# Reading the interface between a minibinder and an AraC family regulator

The starting design is a 67-residue minibinder that lays two helices, joined by a long loop, against a mostly helical face of an AraC family transcriptional regulator from Alphaproteobacteria.

Target sequence: MIEFGSGRATTIKLAEHRVFSDSFKPLYNQGMGLVEEAAEYLDGEGRAEAKLLSQAGATLYAAESMRLTTRLMQLASWLLLQRAANAGEMTREQVAAEKSKVRLDTHSPQDQALGWAELPAAFRDLVVRSLRLQDLVRRMDEEIYGSLAPDADDAEGLNTNPVFDQITLLKTAFGHR

Starting binder: REFKRREKERILNRFKRFAKANEWAFDLVSDDEDDYNPDNLGYYPPDFEQQVERLLKLLERLFEFEE

All structures and binding effects here are computed predictions; none is measured.

Residues belong to the binder unless marked as the target's. On the first helix, Phe15 and Phe18 cover a hydrophobic patch that includes target Val35, Leu72 and Met73, while Glu7 and Arg14 form salt bridges with target Arg83 and Glu36. The second helix brings Phe48, Val52 and Leu55 onto the surface around target Met66 and Met73.

## The hydrophobic face and the connecting loop

The first candidate has tryptophan in place of Phe18, leucine in place of Phe48, histidine in place of Arg61 and arginine in place of Phe65. In the prediction, this set seems to hurt binding. The phenylalanines had covered hydrophobic surface, and Arg61 had paired with target Glu98. No reliable pose emerges, so the new contacts are unknown and no single substitution can be blamed. The starting design stays.

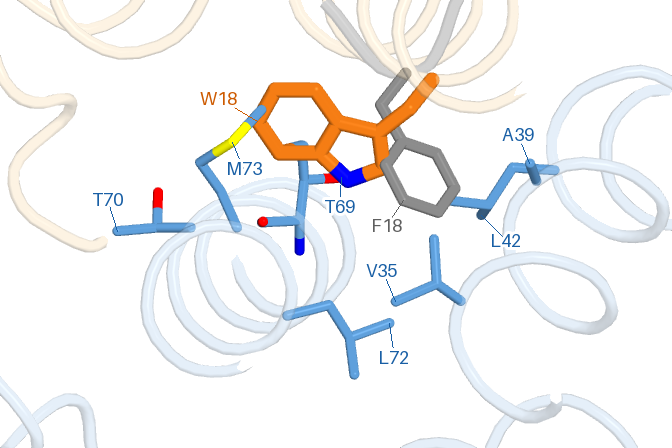
Tryptophan (orange) in place of Phe18 (gray), with target residues including Val35, Leu72 and Met73 in blue. Throughout, dashed lines are the polar contacts of just the one model drawn; some don't hold up in repeat predictions, and the text doesn't count them.

What asparagine in place of Asp47 does, basically, is leave predicted binding as it was. Neither loop residue holds a steady contact with the target, which may be why removing the charge matters little. It is not kept.

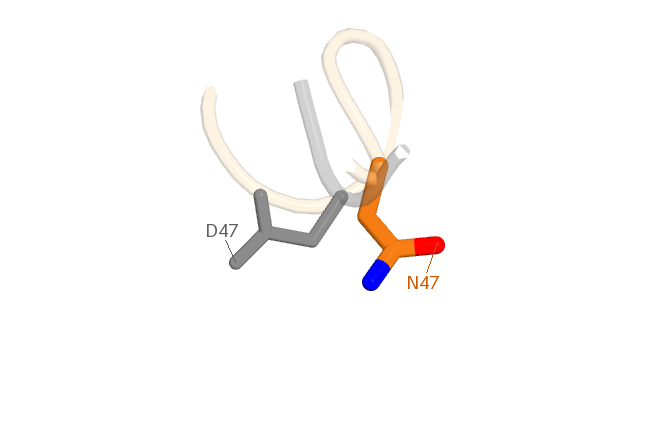
Asparagine in place of Asp47, with no target residue near enough to draw.

With aspartate in place of Tyr43, the binder is expected to grip about the same. This loop position hydrogen-bonds to target Arg67 through its backbone, a bond either side chain allows. Tyr43 stays.

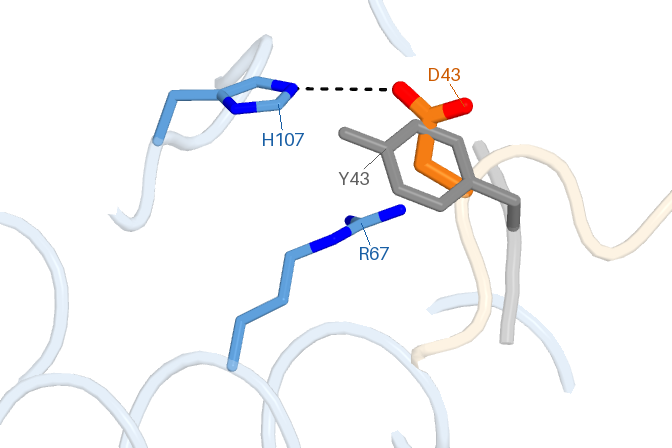
Aspartate in place of Tyr43, near target Arg67 and His107.

## The second helix

According to the structural model, asparagine in place of Gln51 increases binding. Glutamine only grazed target Thr70 and Gln74, and the shorter asparagine makes no steady contact. The benefit may be indirect, since Arg17 gains a salt bridge with target Asp43. This becomes the best design so far.

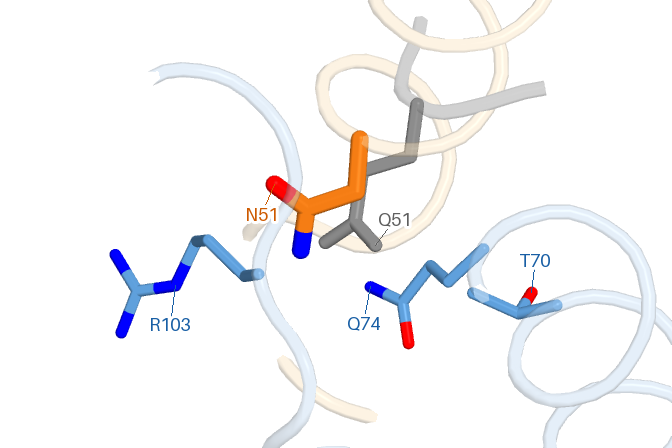
Asparagine in place of Gln51, near target Thr70, Gln74 and Arg103.

The next candidate has tyrosine in place of Phe48, phenylalanine in place of Leu55, arginine in place of Leu62 and aspartate in place of Glu66. As a result, predicted affinity is lost. Both new rings reach target Met73, but Arg62 brings positive charge beside target Arg83, where leucine simply rested on target Leu80. The binder shifts, and target Arg83 pairs with Asp66 instead of Glu7. Ring size and charge may both contribute, and the set is dropped.

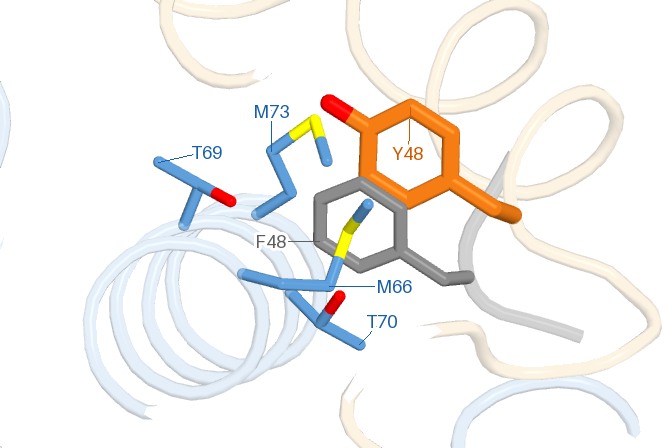
Tyrosine in place of Phe48, near target Met66 and Met73, with the old binder overlaid on the new pose.

## The amino terminus and the first helix

Glycine in place of Arg1 seems to help predicted binding. Neither residue steadily touches the target, so local contacts do not explain this. Elsewhere, Ile11 reaches target Met32, and Tyr44 and Glu49 reach target Asn161. The glycine is carried forward.

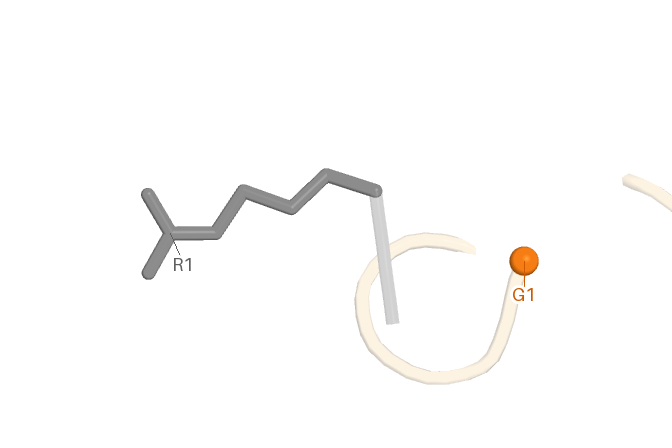
Glycine in place of Arg1, with the old binder overlaid on the new pose and no target residue close enough to show.

What valine in place of Ala21 does is reduce modelled binding. Alanine sat against target Leu42; valine also meets target Asp43, the binder moves, and Phe15 loses contact with target Leu72 and Phe174. The branched side chain may be too bulky here, and it generally suits helices less well. Ala21 stays.

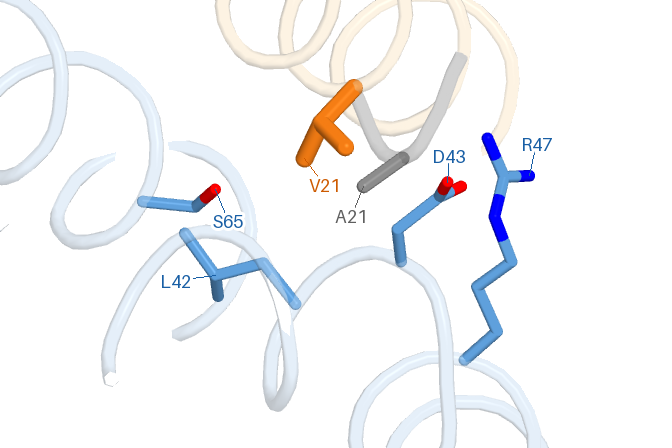
Valine in place of Ala21, beside target Leu42 and Asp43.

With lysine in place of Glu2, lysine in place of Arg17 and alanine in place of Asn51, the binder is predicted to grip better. Position 2 gains a backbone hydrogen bond to target Arg83, and neighboring Phe3 settles onto target Leu80 and Arg83. The salt bridge from position 17 moves from target Asp43 to Glu40. Position 51 trades target Gln74 for Met73, a reasonable partner for a methyl group. All three substitutions are kept, though their separate contributions are unknown.

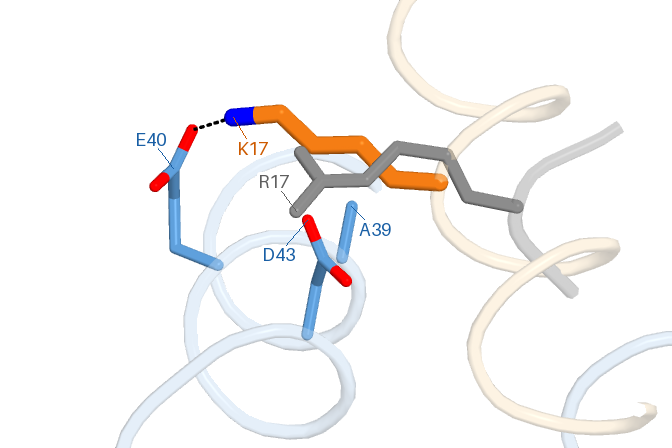
Lysine in place of Arg17, near target Ala39, Glu40 and Asp43.

Next come leucine in place of Phe3, aspartate in place of Asn22 and serine in place of Pro46. According to the model, they decrease binding. Leu3 gives up the ring's contacts with target Leu80 and Arg83. Asp22 keeps the hydrogen bond to target Thr69 but loses those to target Ser65 and the backbone of target Met66, perhaps because its side chain cannot donate one. Position 46 has no steady contact either way. The pose shifts, the causes cannot be separated, and none is kept.

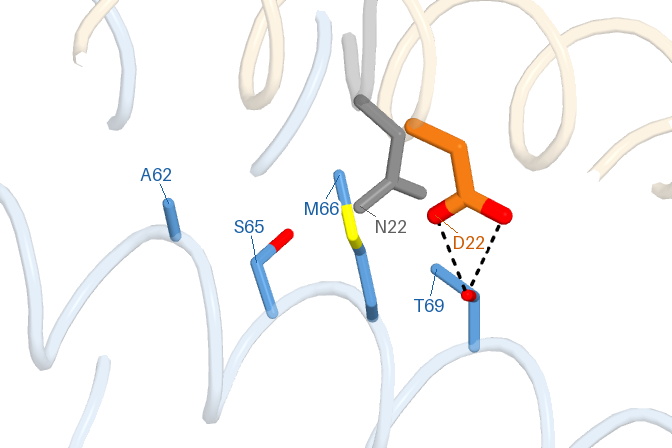
Aspartate in place of Asn22, near target Ser65, Met66 and Thr69.

## The polar edges of both helices

This candidate has alanine in place of Arg14, tyrosine in place of Trp24, asparagine in place of Asp47 and asparagine in place of Arg54. As a result, computed affinity is gained. The pose shifts, and Arg10 takes over the salt bridge to target Glu36 from position 14. Where tryptophan lay against target Arg47, Ala50 and Lys51, tyrosine hydrogen-bonds to target Asp43 and Arg47, as suits a hydroxyl that can both donate and accept.

Asn47 adds a hydrogen bond to target Asp105, although alone in the starting design it made no clear difference. Asn54 retains arginine's bond to the backbone of target Lys101, with less packing. The credit belongs to the group, which becomes part of the best design so far.

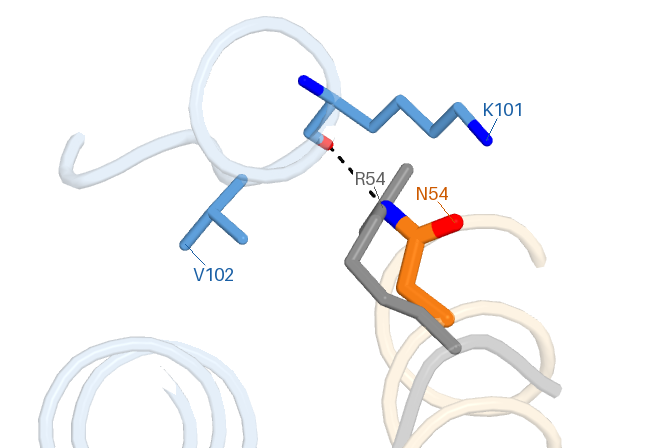
Asparagine in place of Arg54, near target Lys101 and Val102, with the old binder overlaid on the new pose.

Glutamine in place of Asn54 seems not to matter for predicted binding. The longer amide exchanges the hydrogen bond for packing against target Lys101 and Val102, plausibly an even trade. Asn54 stays.

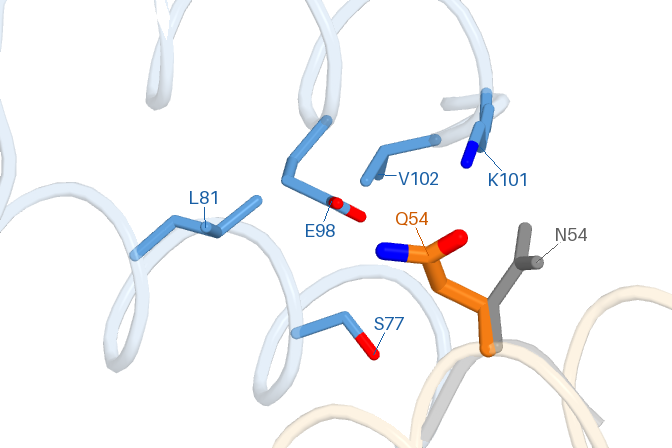
Glutamine in place of Asn54, near target Glu98, Lys101 and Val102.

Consider isoleucine in place of Leu12, isoleucine in place of Asn22 and glutamine in place of Val29. What they do, basically, is leave modelled binding unchanged. Position 12 still lacks a steady contact, and position 29 goes from grazing the target to resting on its Ala62. Ile22 packs against target Thr69 instead of hydrogen-bonding to it, suggesting that the bond is replaceable, at least in this combination. The set is not adopted.

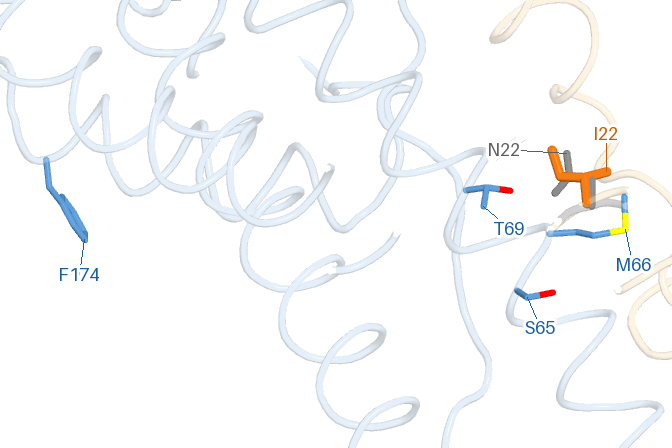
Isoleucine in place of Asn22, near target Ser65, Met66 and Thr69.

With serine in place of Lys20, the predicted grip is about the same. Lysine only brushed target Asp43, whereas serine hydrogen-bonds to target Asp43 and Arg47. However, the pose shifts and Tyr24 loses its own bond to that arginine, which may offset the gain. Lys20 stays.

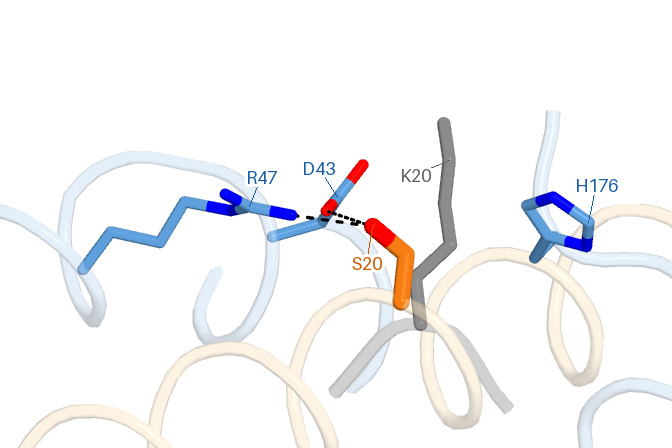
Serine in place of Lys20, near target Asp43, Arg47 and His176.

According to the model, combining tryptophan in place of Tyr24, proline in place of Asn47 and glycine in place of Glu60 decreases binding. Tryptophan resumes its earlier packing without tyrosine's hydrogen bonds, and proline loses the bond to target Asp105. Position 60 has no steady contact either way, though glycine could loosen the helix. The binder shifts, and Phe26 and Tyr44 come off target Met66. Any of the substitutions could be responsible, and all are dropped.

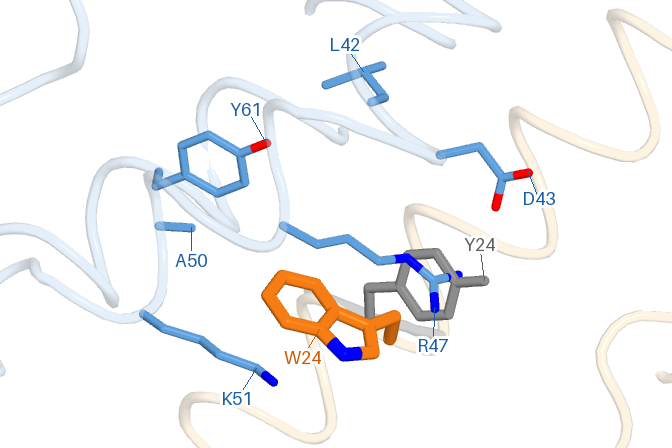
Tryptophan in place of Tyr24, near target Asp43, Arg47, Ala50 and Lys51.

## The second helix and its adjoining tail

As a result of isoleucine in place of Lys57, predicted affinity is neither gained nor lost. Neither side chain steadily contacts the target, so the added hydrophobic surface apparently has no partner. Lys57 stays.

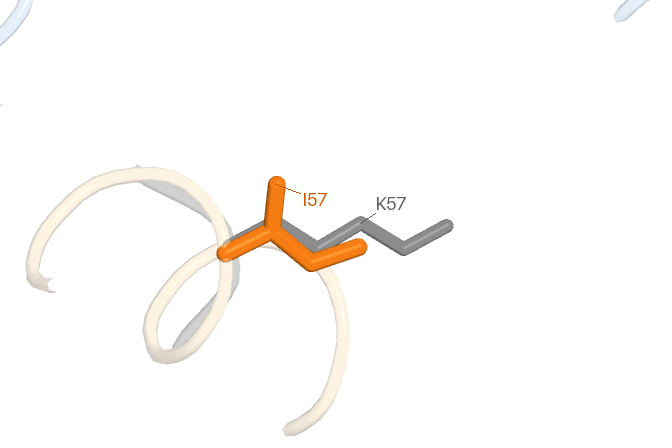
Isoleucine in place of Lys57, with the old binder overlaid on the new pose and no target residue within drawing range.

Leucine in place of Phe65 seems not to matter for computed binding. Phe65 touched target Met90 in the starting design, but now neither it nor leucine holds a steady contact. Phe26 loses its contact with target Met66 at no evident cost. The substitution is not kept.

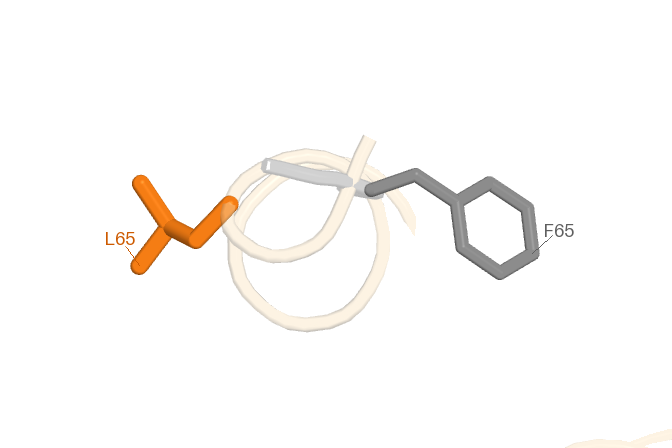
Leucine in place of Phe65, with the old binder overlaid on the new pose and no target residue near enough to draw.

## What this target wants

The best design overall carries Gly1, Lys2, Ala14, Lys17, Tyr24, Asn47, Ala51 and Asn54. It is predicted to bind far better than the starting design, with a confidently modelled interface.

Final binder: GKFKRREKERILNAFKKFAKANEYAFDLVSDDEDDYNPDNLGYYPPNFEQAVENLLKLLERLFEFEE

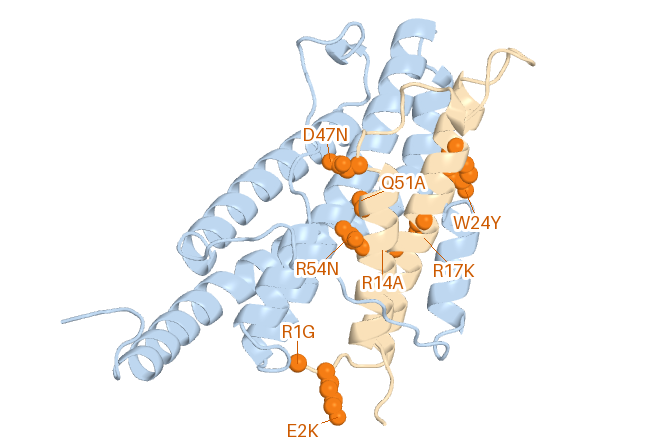
The final complex, with the target pale blue, the binder pale orange and side chains that differ from the start as orange spheres.

The predictions favor a hydrophobic center: Phe15 and Phe18 around target Val35 and Met73, Phe48, Val52 and Leu55 on that same methionine, and Phe3, Leu58 and Leu62 on target Leu80. These residues persist through every gain, although none is tested alone.

Around that center, they favor complementary polar groups. Glu7, Arg10, Lys17 and Arg61 pair with target Arg83, Glu36, Glu40 and Glu98, respectively. Tyrosine at position 24 bonds to target Asp43 and Arg47, asparagine at 47 reaches target Asp105, and either amide serves at 54. Small residues suit positions 1, 21 and 51, while 20, 43, 57 and 65 tolerate the alternatives tried.

The predictions argue against valine at position 21. Less certainly, because the evidence comes from grouped substitutions, they also disfavor resizing the central aromatic residues, removing the ring at 3, putting aspartate at 22 or arginine at 62, and giving up the hydrogen bonds at 24 and 47.